Engineer: The target is the transcription antitermination protein NusB from Pseudoalteromonas translucida: MKPAARRKARILALQAIYSWQLSGNAIADIEQQMLIENDVTKIDVEYFKDLASGVAVNYKQLDEAVSPHLTRPFDELDMVERAILRLSSYELKFREDVPYKVAINESIELAKMFGAEDSHKFVNGVLDKAVKHLRK

The starting nanobody, numbered sequentially, is: DVQLVESGGGLVQAGGSLRLSCAASGFTFSGADGYWGRQAPGKGREWVSGIAGVGGSKAYASSVKGRFTISRDNAKNTLYLQMNNLKPEDTALYYCARWTYNSTDGPYWGQGTQVTVSS

The two are predicted to dock like this:
């Protein structure tokens, strides 16, 4: 699938993960609603589903991998930053077809798009330290 | 057309309260996640609070927890932010957003309402 279609899948997956974190609703229901409401012709739908569902299934181990590198408690993270860390940690751990520098760079772009002014620096600092654990 | 219009900002003394409103048209907040953010002078956008579209679960940035309350009135299609015990560091342009399911370019943002807290 084209890189642009995967980038759109990450943007959509971030939104799904954010909604899941707030609501506690089943991720599959959130995915279905989002696919109904979006033009999916230019989106890598299977990649979107993998990221969103993969985070929902694996979030505990993903959170454990990044928690030692946080400058504040996980529960005090901005909900957008939390979603980005979970998405990118999932990519690093489970998507060996994605080079780790690509996964981290894409998380920085999500942080620039959705996060606070310094969110991308925060995300980069955490993931750079966590990648040794996540990618092995 | 999706539109978000914030109101209720103004000048208030430290320790005071304000209630912000975000009126939506072109979509309904029922089933959609609500979002309040703010941007202080010379700083980037900061997430403040969110409310889930279904179930109504709420979350807050640590800097405002205990002082701010997000709420939604689905009949009026309006998102609210009650701000109590305001501090000078709360001075910012406050705007709401909806994470829309038909946009892969990011959330839709309102134009914002200014809150200025004097010491």
């Amino acid at each position: 699938m084209k890189p642009a279609a995967r980038r759109k899948a990450r943007i959509l997956a971030l939104q799904a993960i954010y909604s899941w974190q707030l609501s506690g609703n089943a991720i599959a229901d959130i995915e279905q609603q989002m696919l109904i409401e979006n033009d999916v012709t230019k989106i890598d739908v299977e990649y979107f589903k993998d990221l969103a569902s993969g985070v929902a299934v694996n979030y505990k181990q993903l959170d454990e991998a990044v928690s030692p590198h946080l400058t504040r408690p996980f529960d005090e993270l901005d909900m957008v930053e939390r979603a980005i860390l979970r998405l990118s940690s999932y990519e690093l751990k489970f998507r060996e077809d994605v080079p780790y520098k690509v996964a981290i760079n894409e998380s920085i772009e999500l942080a620039k798009m959705f996060g606070a002014e310094d969110s991308h620096k925060f995300v980069n600092g955490v993931l750079d330290k966590a990648v040794k654990h996540l990618r092995k | 057309d999706v539109q978000l219009v914030e109101s209720g900002g103004g000048l208030v003394q430290a320790g005071g309260s304000l209630r912000l409103s975000c009126a939506a048209s072109g979509f309904t907040f029922s089933g959609a996640d609500g979002y309040w953010g703010r941007q202080a002078p010379g700083k980037g956008r900061e997430w403040v609070s969110g409310i889930a579209g279904v179930g109504g679960s709420k979350a807050y940035a640590s800097s405002v927890k205990g002082r701010f309350t997000i709420s939604r009135d689905n009949a009026k299609n309006t998102l609210y932010l009650q701000m109590n015990n305001l501090k000078p560091e709360d001075t910012a342009l406050y705007y709401c957003a909806r994470w829309t399911y038909n946009s892969t370019d990011g959330p839709y943002w309102g134009q914002g309402t200014q809150v200025t807290v004097s010491s």

Analyst: All structures and binding effects here are predictions, not measurements, and may be mistaken.

Engineer: The first round is G50→W/S57→V in CDR2. G50 grazes target Y18 and L22, and S57 grazes target L22 and S23. Is predicted binding up, down or flat?

Analyst: Far down, with no reliable pose. Tryptophan may not fit where glycine sits, though valine could contribute.

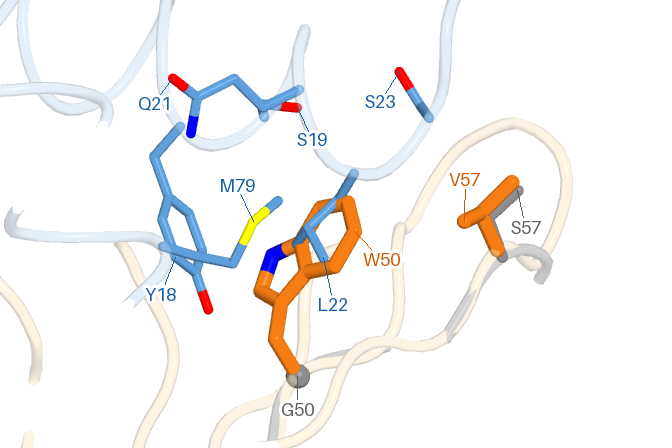
G50→W/S57→V overlaid on the parent's pose near target Y18, L22 and S23, with old side chains gray, new ones orange and target residues blue. Dashes in these pictures mark polar contacts in a single prediction; a bond that most other predictions lack is treated as absent in the text.

Engineer: In CDR3, Y101 lies against target Q33, M34 and E37, while T104 hydrogen-bonds to target K8 and touches L12 and I43. Can Y101→R/T104→W out-bind the parent?

Analyst: No, it ties in the prediction. R101 keeps only target E37, and W104 trades the hydrogen bond for added contact with target I11. Gains and losses may cancel, and the parent stays.

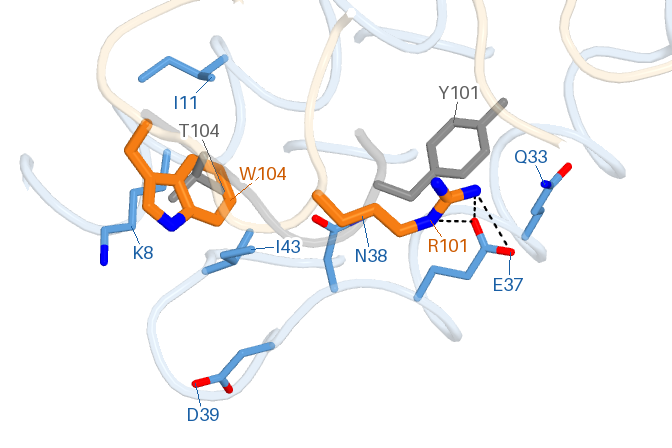
Y101→R/T104→W beside target K8, I11, E37 and I43.

Engineer: G55 has no steady contact, and N102 brushes target E37 and N38. I need something at least as good as the parent. Does G55→N/N102→S clear that bar?

Analyst: Yes, and it is predicted to surpass it, becoming the parent. N55 hydrogen-bonds to target N25 and the S23 backbone, while S102's backbone bonds to target Q15. Either loop's new polar anchoring could explain the gain.

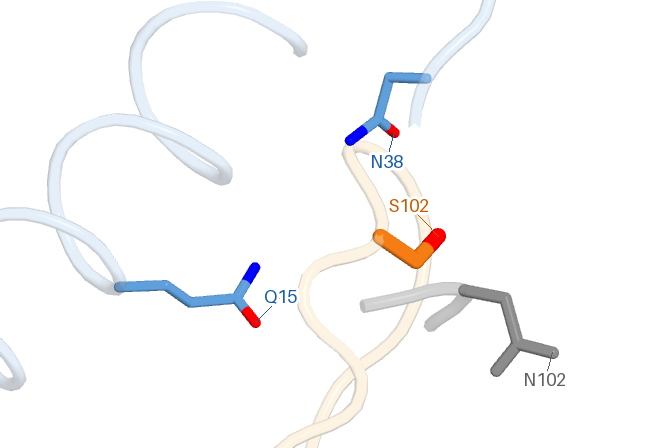
N102→S near target Q15 and N38, with the previous binder overlaid on the new pose.

Engineer: S57 now hydrogen-bonds to the target's S23 backbone, and G106 in CDR3 skims target M113 and F114. Is S57→A/G106→P a gain or a loss?

Analyst: Seemingly neither, a computed wash, so it is not kept. A57 still touches target S23 but lacks the bonding hydroxyl. P106 rests on target M113, perhaps compensating.

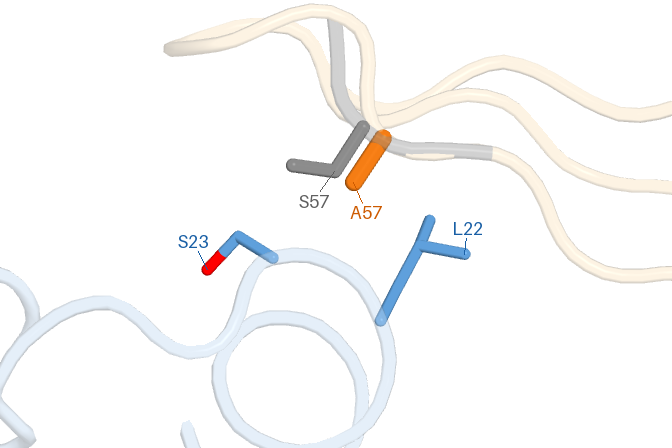
S57→A beside target L22 and S23.

Engineer: G34 in CDR1 has no lasting contact. S103 touches target K8 and I43, and its backbone bonds to target N38. Would G34→M/S103→P bind any differently?

Analyst: Yes, more strongly by prediction, and both changes carry forward. The binder's M34 makes no steady contact, but P103 nestles against target K8, L12 and I43. Binder W99, T100 and D105 gain hydrogen bonds to target Q15. Proline may stiffen CDR3 in a useful shape, though methionine could help from within.

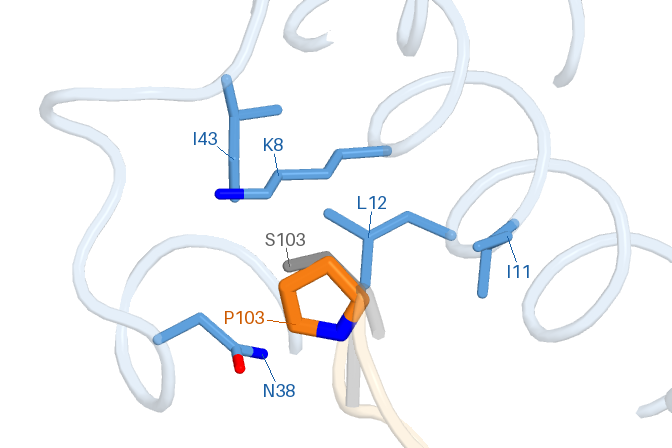
S103→P among target K8, L12, N38 and I43.

Engineer: W99 bonds to the target's Q15 backbone and lies against its Q15, Y18, V80 and F114. Y101 touches target Q15, S19 and M34. Suppose W99→M/Y101→T were present. Would this be a poorer binder?

Analyst: No, it is modelled as about as good, and the parent stays. M99 retains target Y18 and F114, while T101 touches target M34 and hydrogen-bonds to E37. Methionine apparently supplies enough hydrophobic surface in this pairing.

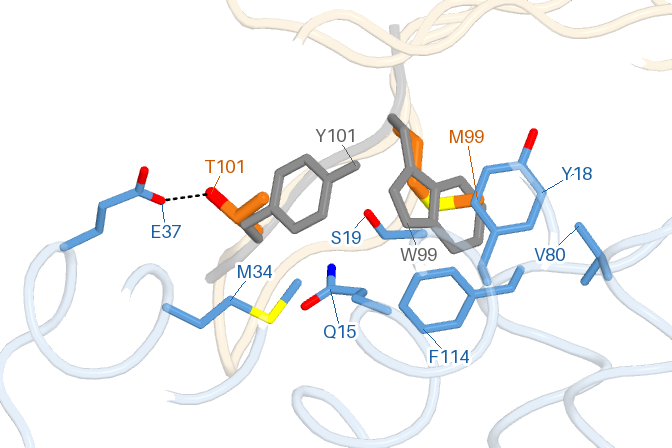
W99→M/Y101→T near target Y18, M34, E37 and F114.

Engineer: G50 lightly touches target L22, and N55 bonds to the target's S23 backbone. Up, down or flat after G50→E/N55→D?

Analyst: Predicted binding is sharply down, without a dependable pose. Glutamate may bury a charge in a tight space, and aspartate cannot donate asparagine's hydrogen bond. Either could be responsible.

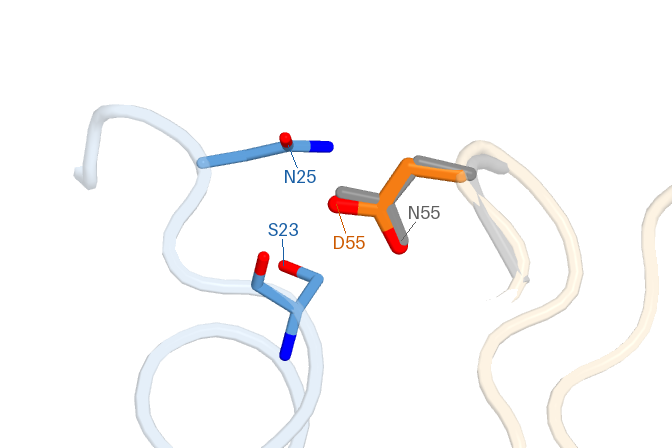
N55→D overlaid on the parent's pose near target S23 and N25.

Engineer: Y101 contacts target Q15, S19 and M34, and P103 contacts target K8, L12 and I43. Can Y101→T/P103→S beat the parent?

Analyst: No, it is predicted to fall far short. Both new residues only graze the target, and binder T100 loses a hydrogen bond to target Q15. Since T101 is tolerated alongside M99, losing the proline is the likelier cause, though that is not isolated.

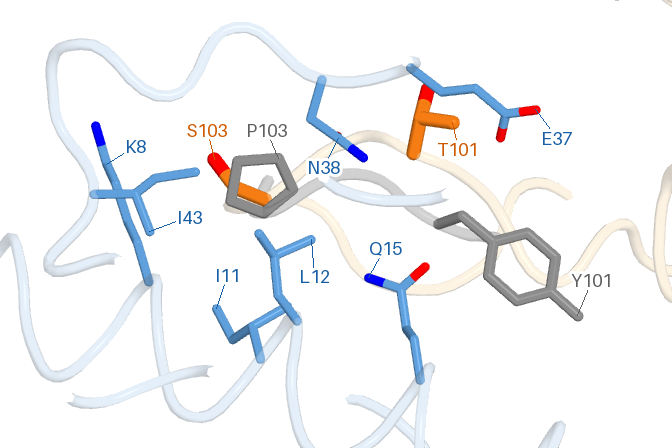
Y101→T/P103→S near target K8, Q15, E37 and I43.

Engineer: D33 in CDR1 hydrogen-bonds to target S19 and touches L22. A52 in CDR2 sits against target L22 and S23. Does D33→Q/A52→V at least match the parent?

Analyst: No, its computed binding is much weaker. Q33 touches target Y18 and S19 without the hydrogen bond. V52 keeps alanine's partners, but binder N55 and W99 lose their bonds to the target backbone. The larger side chains may push the loops off the helix.

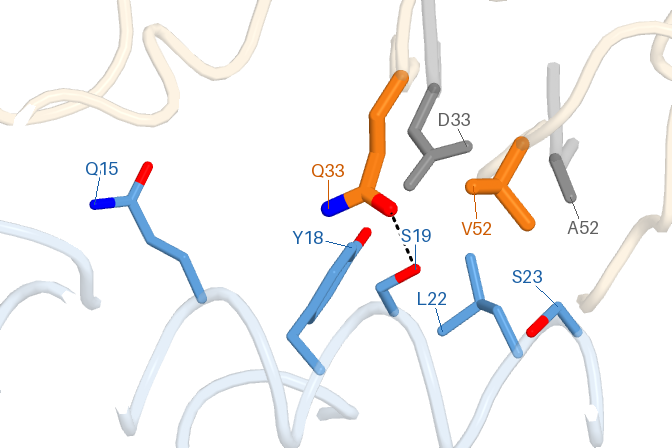
D33→Q/A52→V beside target Y18, S19, L22 and S23.

Engineer: V54 in CDR2 just reaches target N25. Y101 still touches target Q15, S19 and M34, with its backbone bonded to target N38. Is V54→S/Y101→R a gain or a loss, in your view?

Analyst: A predicted gain, making this the parent. S54 hydrogen-bonds to target N25, while R101 keeps target M34 and N38. Framework R45 also meets target A116. A hydroxyl plausibly suits the target's amide better than valine does, but neither change earns sole credit.

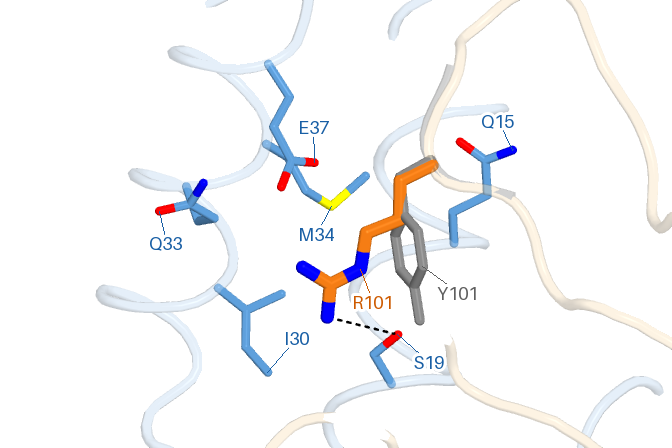
Y101→R near target Q15, S19, M34 and E37.

Engineer: A59 in CDR2 skims target L22 and M79, and W99 lies among target Q15, Y18, V80 and F114. Would A59→F/W99→T alter binding?

Analyst: Yes, it is expected to bind far more weakly, and no trustworthy pose emerges. Threonine may be too short and polar to cover the patch that tryptophan and methionine reach. Phenylalanine might also crowd the interface.

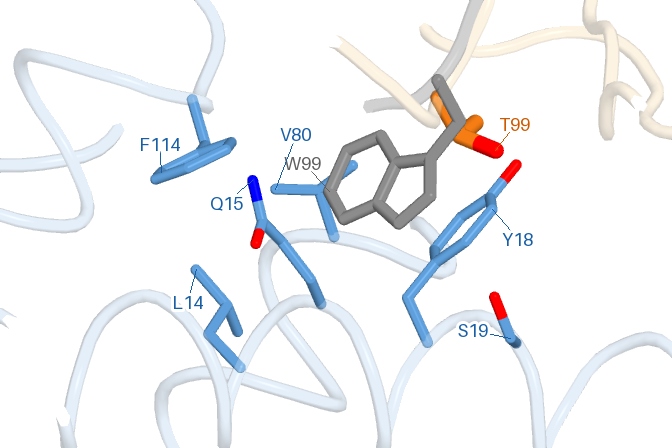
W99→T overlaid on the parent's pose among target Q15, Y18, V80 and F114.

Engineer: Y35 in CDR1 brushes target Y18, and A52 rests on target L22 and S23. With Y35→F/A52→Y, would the binder be poorer?

Analyst: Yes, much poorer as modelled. F35 still brushes target Y18, and Y52 adds target S19, but binder S54 and N55 lose hydrogen bonds to target N25 and S23 respectively. As with valine, bulk at 52 seems to dislodge its neighbours.

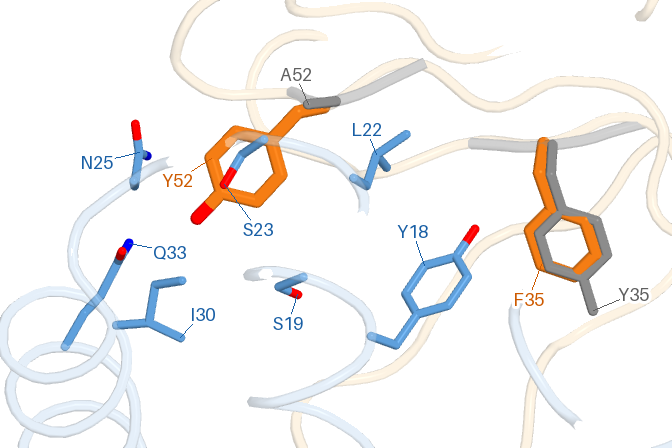
Y35→F/A52→Y near target Y18, S19, L22 and S23.

Engineer: G50 and I51 in CDR2 each make only glancing contact with target L22. Up, down or flat after G50→R/I51→E?

Analyst: Steeply down in the prediction, with no credible pose. Arginine probably lacks room, and glutamate may disturb a position that usually faces a nanobody's core.

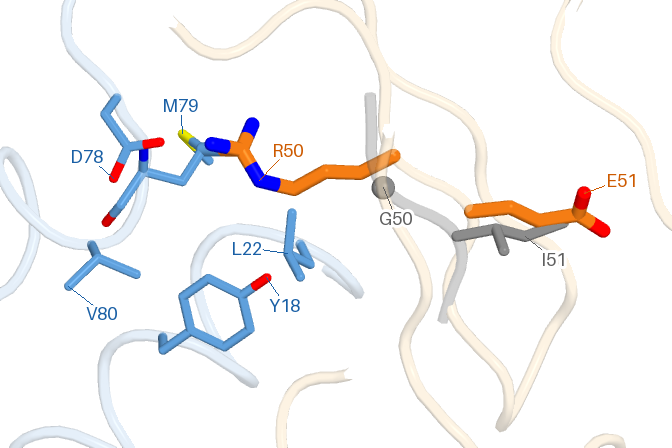
G50→R/I51→E near target Y18, L22 and M79.

Engineer: In CDR3, T104 now grazes target M113, and P107 leans on target F114. Can T104→R/P107→L out-bind the parent?

Analyst: No, predicted binding drops heavily. R104 only brushes target D39, and L107 keeps target F114. The backbones of binder T100 and D105 lose their bonds to target Q15, suggesting that the loop changes shape, perhaps for want of proline's rigidity.

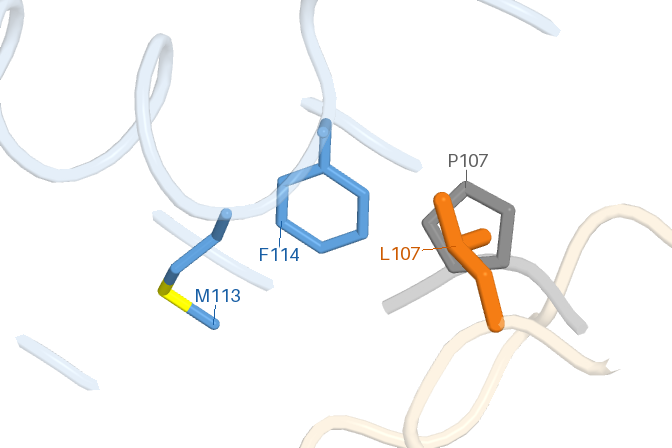
P107→L beside target M113 and F114.

Engineer: G50 skims target L22. R101 touches target M34 and bonds through its backbone to target N38. Is G50→L/R101→F at least as good as the parent?

Analyst: No, it is computed to be far worse, and its pose is too uncertain for contacts to explain why. Position 101 accepts the similar tyrosine, so crowding by leucine at 50 is the stronger suspect.

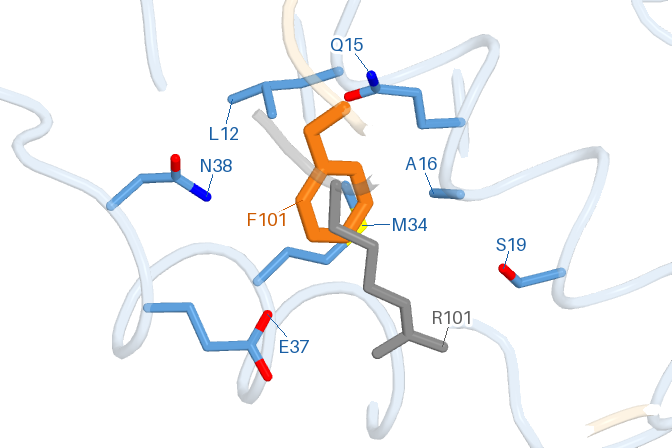
R101→F overlaid on the parent's pose near target Q15, M34 and N38.

Engineer: Which design comes out best overall?

Analyst: The one carrying G34→M/V54→S/G55→N/Y101→R/N102→S/S103→P. It has a confidently modelled interface and is predicted to bind far better than the start: DVQLVESGGGLVQAGGSLRLSCAASGFTFSGADMYWGRQAPGKGREWVSGIAGSNGSKAYASSVKGRFTISRDNAKNTLYLQMNNLKPEDTALYYCARWTRSPTDGPYWGQGTQVTVSS

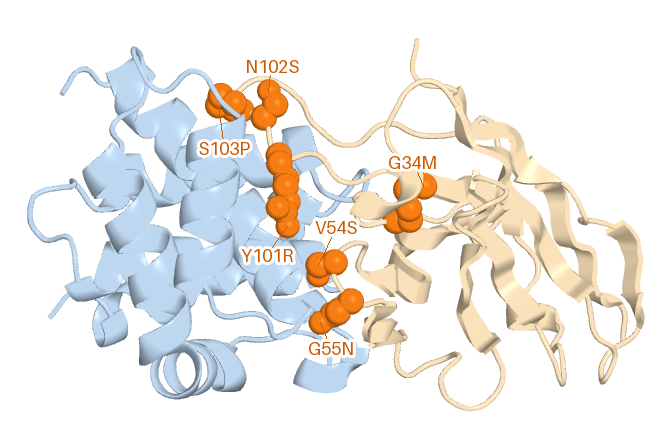
The whole final complex, with the target pale blue, the binder pale orange and side chains that differ from the start as orange spheres.

Engineer: What does this target want from a binder?

Analyst: The predictions favor a CDR3 shaped to hydrogen-bond with target Q15 through the backbones of T100, S102 and D105. Prolines appear to support that shape, with P103 against target K8, L12 and I43, and P107 against target F114. Position 99 suits a large hydrophobic side chain reaching target Y18 and F114, while 101 is more permissive.

Elsewhere they favor compact polar residues, with D33 bonding to target S19, S54 to target N25, and N55 to target S23 and N25. Framework W47 bonds to target Y18 and covers D78 and M79, although no round varies it.

They disfavor replacing G50, whether with a hydrophobic or a charged residue, as well as enlarging A52, putting a short polar residue at 99, or removing either proline. Because every round pairs its changes, these preferences for individual positions remain inferences.